Interviewer: The target is a SUKH superfamily protein: MRYYEFGHDGGGNPICFDANDNCKIVWLDHEESFRSVWVNDHITEFAACLAALQDAFDGFEAAVGDTDALWDEGFEPERYEQLTAAFARIDEKTLTQGFWPYILDDFRPR

The starting minibinder is: KKKRLYIHLRVKKDLPEEMKKAVMILLVYMKILMEPSNGKGGLEIVIEVPDDVPDDEEEEELYEYVKRKLEER

Predicted complex (target, then binder):
């Protein structure tokens, strides 16, 4: 077995260990025949990225109140910069490769 | 119309032991880091803990390991 699932994104896309690549974390795109997309090199870095994202969401909600503005207008520029700086400290590859750029781009300031 | 980012994490019983430990570390790490924040609005992280939690001694060692690593941050 190559991929060992330990999560998913609710859209039918598993999040797995890739046993053939040092148990790196990958996301399998069900719309492209479960094509493997790199997420993080280690599960602890995956947890750190999730925590950084959670902190940004929580900060936005506390400052702005609920909700739809984040999805319509993205984060404030300073908050987005802090979020991407946190990702760079974890692993700068997450800003340009694989899974996380797609996620982060959804919240880029507009 | 309302969107959110959803991530569901779980420990599957048929994972190899080293992967189970890695996911348990993730769960403990997330529990320590995220419980005080209580995410609301656009991000939902659901952590599903298995019914047959590992031995108390293994869990205690894992918890202490993660705690030490967080103090080094």
């Amino acid at each position: 077995m190559r991929y060992y699932e330990f999560g998913h994104d609710g859209g039918g896309n598993p999040i797995c260990f890739d046993a053939n690549d040092n148990c790196k974390i990958v996301w399998l795109d069900h719309e492209e025949s479960f094509r493997s997309v790199w997420v993080n090199d280690h599960i602890t870095e995956f947890a750190a990225c999730l925590a950084a994202l959670q902190d940004a969401f929580d900060g936005f909600e506390a400052a702005v109140g609920d909700t739809d503005a984040l999805w319509d207008e993205g984060f404030e520029p300073e908050r987005y910069e802090q979020l991407t700086a946190a990702f760079a400290r974890i692993d700068e590859k997450t800003l340009t490769q694989g899974f996380w750029p797609y996620i982060l781009d959804d919240f880029r300031p507009r | 119309k309302k969107k959110r980012l959803y991530i569901h994490l779980r420990v599957k019983k048929d994972l190899p032991e080293e992967m189970k430990k890695a996911v348990m570390i993730l769960l403990v790490y997330m529990k320590i880091l995220m419980e005080p924040s209580n995410g609301k609005g656009g991000l939902e992280i659901v952590i599903e803990v298995p019914d047959d939690v590992p031995d108390d001694e293994e869990e205690e060692e894992l918890y202490e390991y993660v705690k030490r690593k967080l103090e080094e941050r």

Designer: Nothing here comes from an assay; structures and binding effects alike are model predictions.

Interviewer: The first round edits the binder: K to V at position 2, L to I at position 5 and L to S at position 15. K2 grazes target D68, L5 meets target W71 and I103, and L15 rests on target Y4. An upgrade for binding?

Designer: No, a predicted downgrade. I5 trades target I103 for F107, while V2 and S15 make no lasting contact. Uncovering target Y4 may matter, but the edits aren't separated.

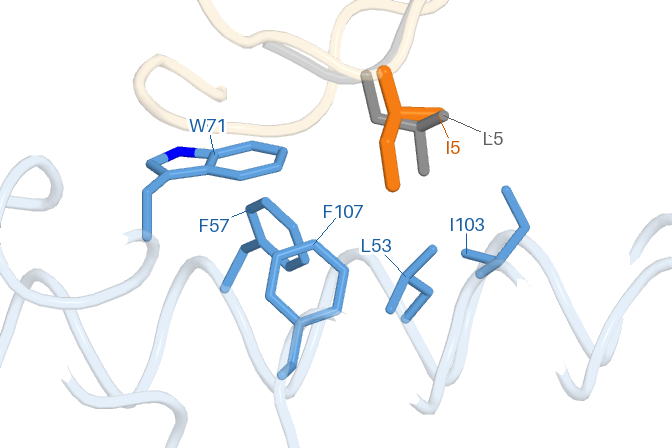
L to I at position 5, old side chain gray and new orange, with target residues including W71, I103 and F107 in blue. The close-ups each come from a single predicted structure, whose polar contacts are dashed; the discussion ignores those that don't recur across predictions.

Interviewer: Binder K3 lies against target W71 and makes a backbone hydrogen bond to it. Is K to R at position 3 an upgrade?

Designer: Yes, a predicted upgrade, and the new baseline. R3 stays against W71 and forms salt bridges with target D68 and D72. Arginine's broad charged tip probably spans both acids.

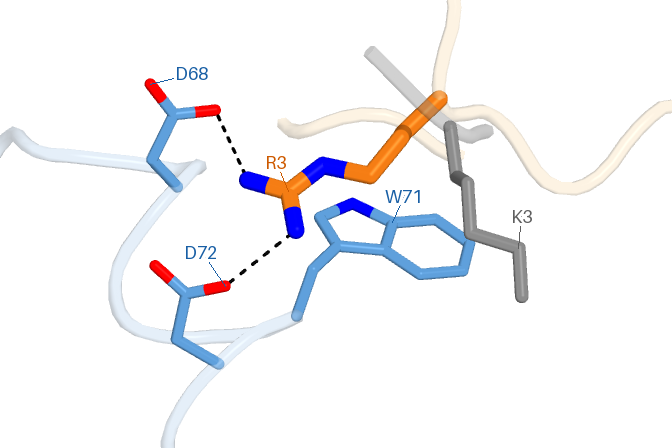
K to R at position 3, with target D68, W71 and D72.

Interviewer: Binder Y6 touches target D9 and G10, and helix residue A22 meets target F17 and I43. Better or worse binding after Y to E at position 6 and A to L at position 22?

Designer: Better, as modelled, so both carry forward. E6 only skims the target, while L22 adds target C23. Leucine may fill that hydrophobic patch more fully, though either edit could be responsible.

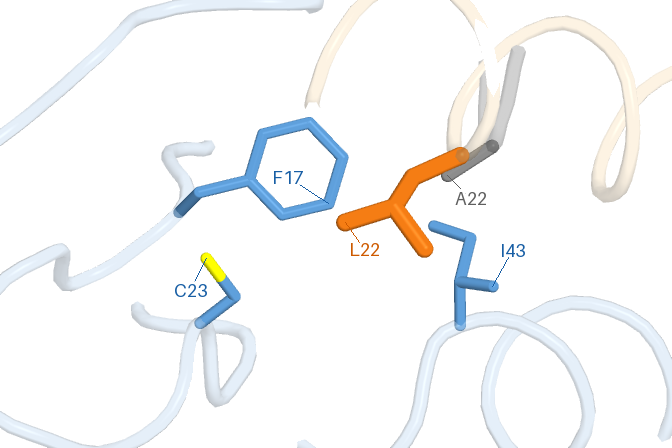
A to L at position 22, with target F17, C23 and I43.

Interviewer: Any benefit from H to S at position 8, E to A at position 35 and G to P at position 42? Binder H8 pairs backbones with target H8; E35 brushes target Q54, and G42 brushes target F57, T67 and W71.

Designer: None, a large predicted liability. S8 keeps the pairing, A35 changes little, and P42 presses on target F57, T67, L70 and W71. But binder R3 loses its bridge to target D68, which may contribute.

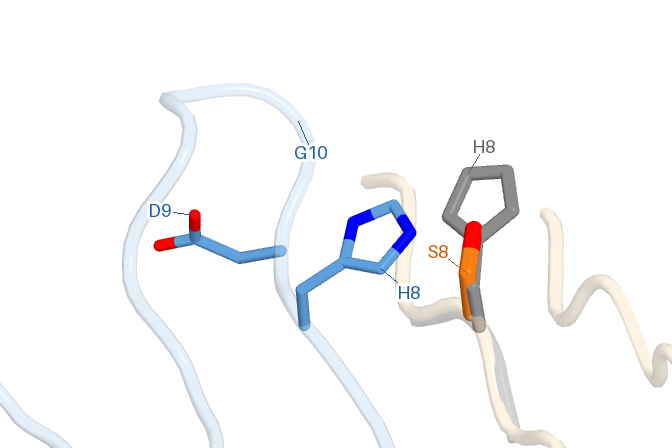
H to S at position 8, with target H8, D9 and G10.

Interviewer: Are L to F at position 9, E to A at position 35 and P to V at position 54 worth it? Binder strand residue L9 meets target F6, E35 grazes target Q54, and P54 has no stable contact.

Designer: Probably, yes. A gain is predicted, and all three join the baseline. F9 reaches target F6, F46 and L50. The other two add no contacts, so the ring filling a hydrophobic pocket is a plausible but unisolated cause.

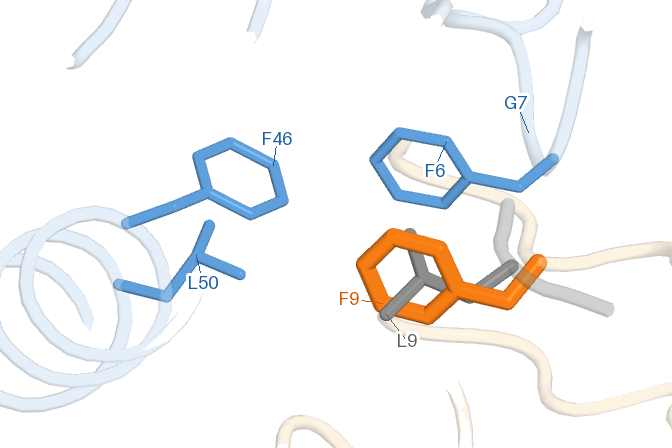
L to F at position 9, with target F6, F46 and L50.

Interviewer: Would P to A at position 36 and G to P at position 42 leave binding unaffected? In this binder loop, P36 has no steady partner and G42 skims target F57 and T67.

Designer: No, predicted binding drops. P42 meets target F57, L70, W71 and F107, but binder R3 loses both salt bridges. Altered loop flexibility might shift the fit.

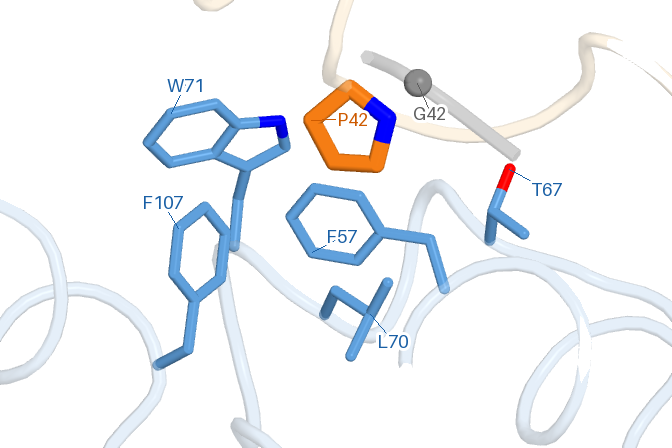
G to P at position 42, with target F57, L70, W71 and F107.

Interviewer: Binder strand residue I7 rests on target I15. Does I to F at position 7, with G to P at position 42, improve on the baseline?

Designer: No, it's a computed downgrade. F7 adds target L50, F99 and W100, and P42 meets target F57, T67 and L70. Binder S37 loses its hydrogen bond to target D58, a possible cost.

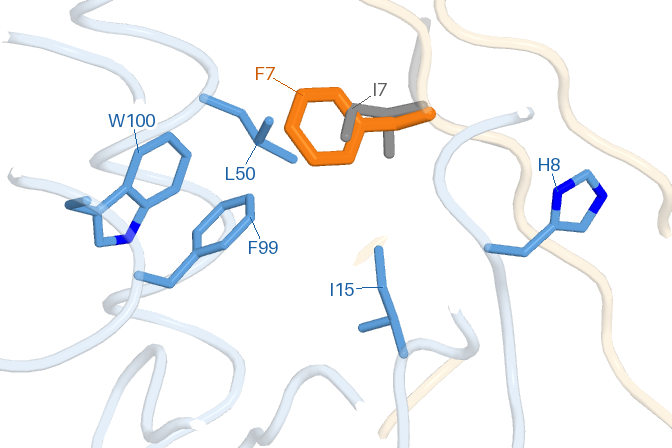
I to F at position 7, with target I15, L50, F99 and W100.

Interviewer: Is R to A at position 3 an upgrade? R3 bridges target D68 and D72 and leans on W71.

Designer: No, a predicted downgrade. A3 keeps only target W71, suggesting that the charge pairing is what makes arginine useful.

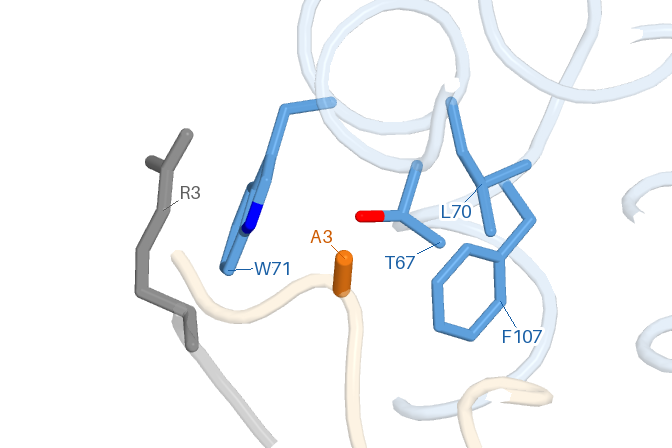
R to A at position 3, the old binder overlaid on the new pose, with target T67, L70 and W71.

Interviewer: Better or worse after I to F at position 7 and D to S at position 55? I7 touches target I15; D55 has no lasting contact.

Designer: Worse, by prediction. S55 stays clear, and F7 again reaches target L50, F99 and W100. Binder M34 loses target L50, perhaps displaced by the ring.

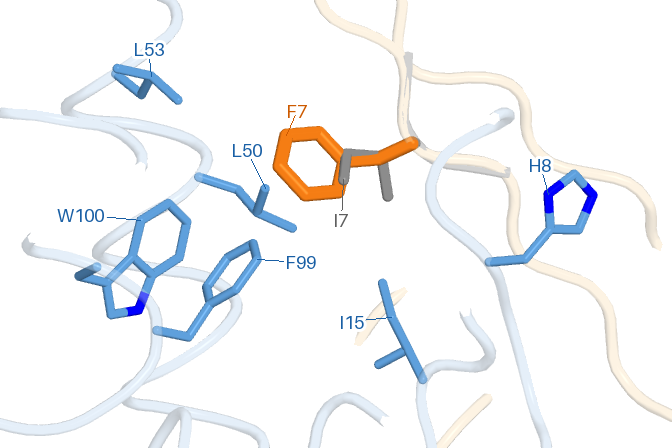
I to F at position 7, with target I15, L50, L53 and W100.

Interviewer: Any benefit from I to F at position 7 alone, where isoleucine meets target I15?

Designer: None, it's a predicted liability by itself. F7 gains the same neighbours, while binder L33, M34 and S37 lose target A48, L50 and Q54, respectively. The bulkier side chain seems to disturb the fit elsewhere.

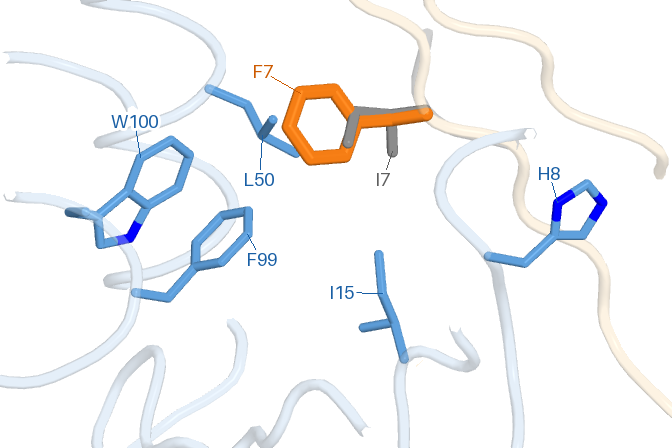
I to F at position 7, beside target I15, L50, F99 and W100.

Interviewer: How about I to T at position 7 and V to K at position 11? These strand residues touch target I15 and graze target F6, respectively. Worth it?

Designer: Probably not; binding is predicted to fall sharply. No reliable pose emerges, so contacts can't explain it. Polar replacements might disrupt hydrophobic packing in the fold or interface.

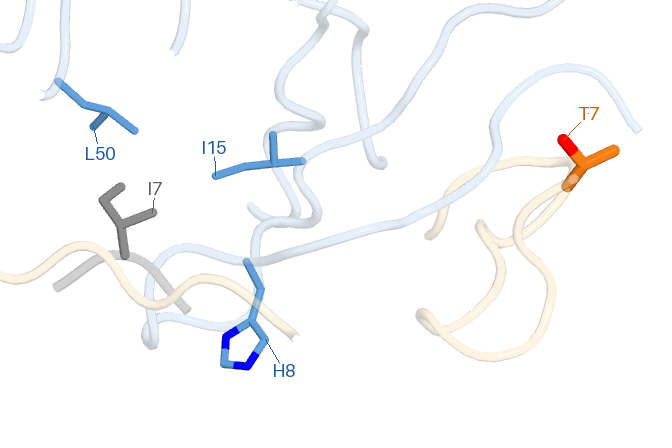
I to T at position 7, overlaid on the earlier pose, with target H8, I15 and L50.

Interviewer: Is binding unaffected by I to F at position 7, H to S at position 8 and G to P at position 42? I7 meets target I15, H8 pairs with target H8, and G42 brushes target F57 and T67.

Designer: No, it's expected to drop. S8 retains the backbone pairing and F7 and P42 add contacts, but binder S37 loses target D58 and binder L43 loses target L53. Crowding is again plausible.

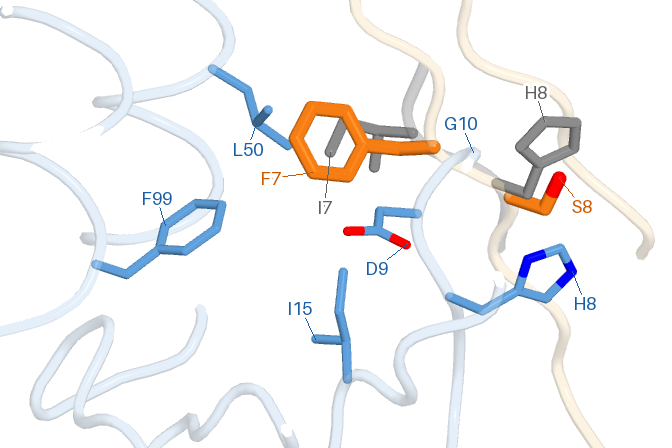
I to F at position 7 and H to S at position 8, with target H8, D9, I15, L50 and F99.

Interviewer: E48, on the binder's second strand, has no regular target contact. Is E to D at position 48 an upgrade over the baseline?

Designer: No, a predicted sideways move, so E48 stays. D48 also sits off the interface and keeps the charge, which probably explains it.

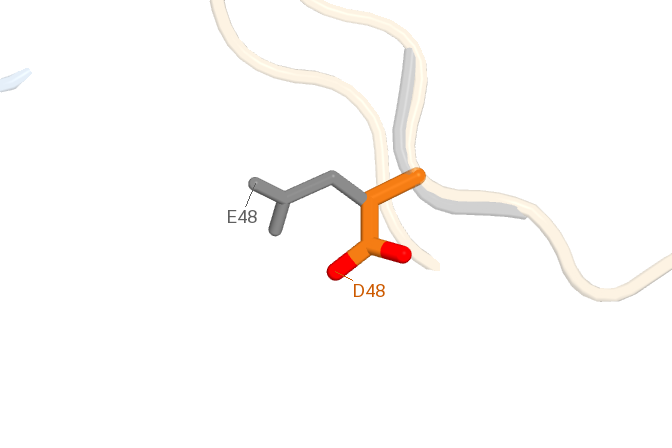
E to D at position 48, with no target residue near enough to draw.

Interviewer: Binder K2 grazes target T67, and helix residue M30 grazes target A47. Is K to I at position 2 with M to G at position 30 an upgrade?

Designer: No, a large predicted downgrade, with no trustworthy pose to inspect. Glycine may destabilize the helix, though its effect isn't isolated.

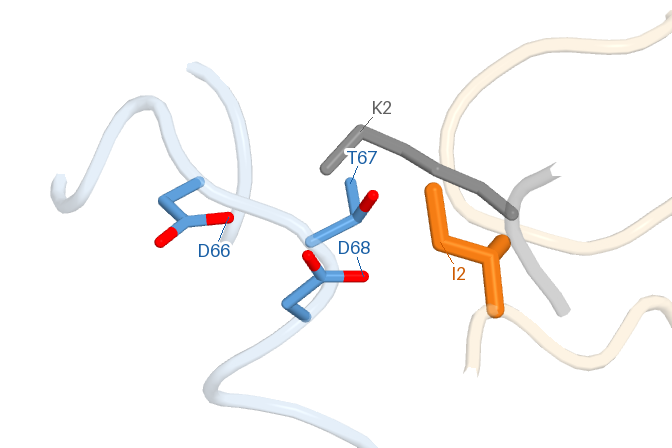
K to I at position 2, with target D66, T67 and D68.

Interviewer: Better or worse with I to F at position 7, K to L at position 31 and D to E at position 56? Only I7 has a steady partner, target I15.

Designer: Worse, in the model. L31 and E56 stay off the target, while F7 again reaches target L50 as binder M34 loses it. The ring could account for the decline.

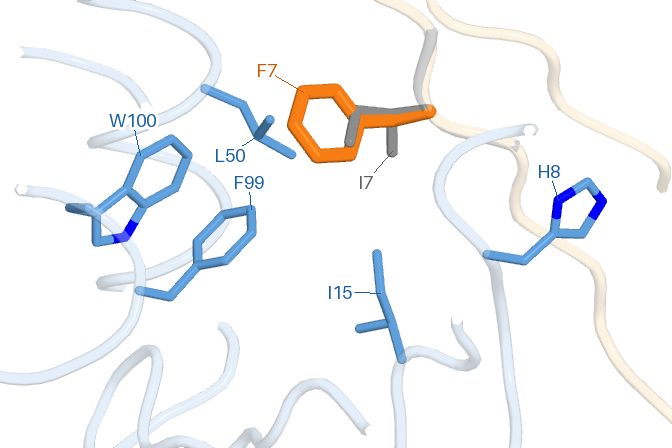
I to F at position 7, near target I15, L50, F99 and W100.

Interviewer: Any benefit from V to A at position 23? This binder helix residue sits against target F6 and F17.

Designer: None, a predicted liability. A23 keeps F17 but loses F6; alanine is probably too short to reach both rings.

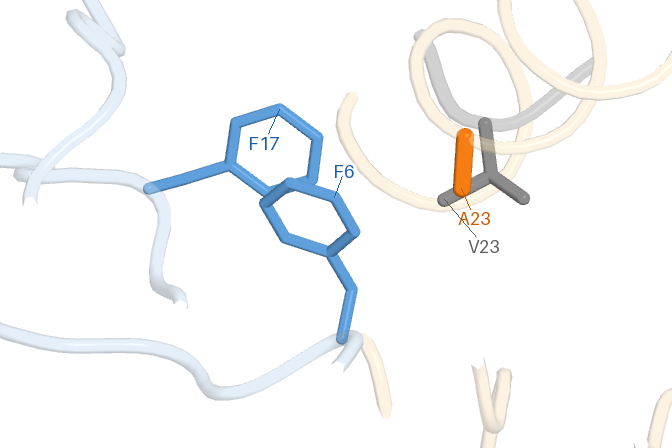
V to A at position 23, with target F6 and F17.

Interviewer: Are M to L at position 30, G to P at position 42 and Y to F at position 65 worth it? M30 skims target A47, G42 skims target F57 and T67, and Y65 has no stable contact.

Designer: Probably not; weaker binding is predicted. L30 engages target A47 and L50, and P42 adds target L70 and W71. Yet binder R3 loses its bridge to target D68 and binder I7 loses target I15, perhaps outweighing those gains.

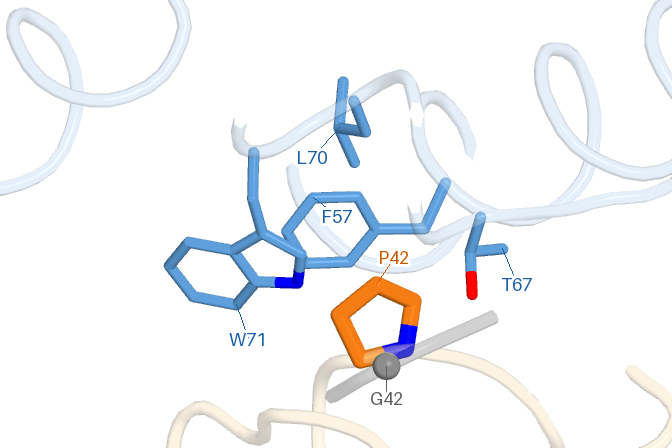
G to P at position 42, with target F57, T67, L70 and W71.

Interviewer: Which design comes out best?

Designer: The one carrying R3, E6, F9, L22, A35 and V54, predicted to bind far better than the start: KKRRLEIHFRVKKDLPEEMKKLVMILLVYMKILMAPSNGKGGLEIVIEVPDDVVDDEEEEELYEYVKRKLEER

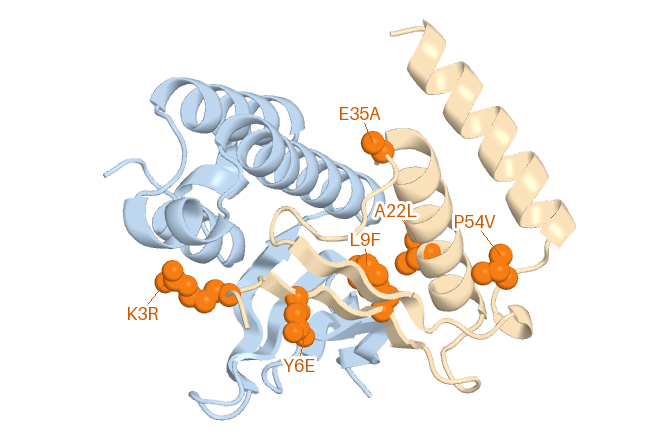
The final complex, target pale blue and binder pale orange, with side chains that differ from the start as orange spheres.

Interviewer: What does this target want from a binder?

Designer: The predictions favor arginine at binder position 3 for target D68 and D72, and a strand whose H8 and R10 pair backbones with target H8 and F6. They favor hydrophobic side chains sized to their sites: I7 on target I15, aromatic F9 among target F6, F46 and L50, and helix residues M19, L22, V23 and L26 across the patch around target F6 and F17. Binder L15 covers target Y4, M34 and L43 rest on the helix bearing target Q54, and S37 and K40 supply polar partners for target D58 and E61.

They disfavor phenylalanine at position 7 and alanine at 3 or 23. Proline at 42, glycine at 30 and polar residues at 7 and 11 also fare poorly, though they appear only alongside other edits. Extra contacts at one position can come at the expense of the wider fit.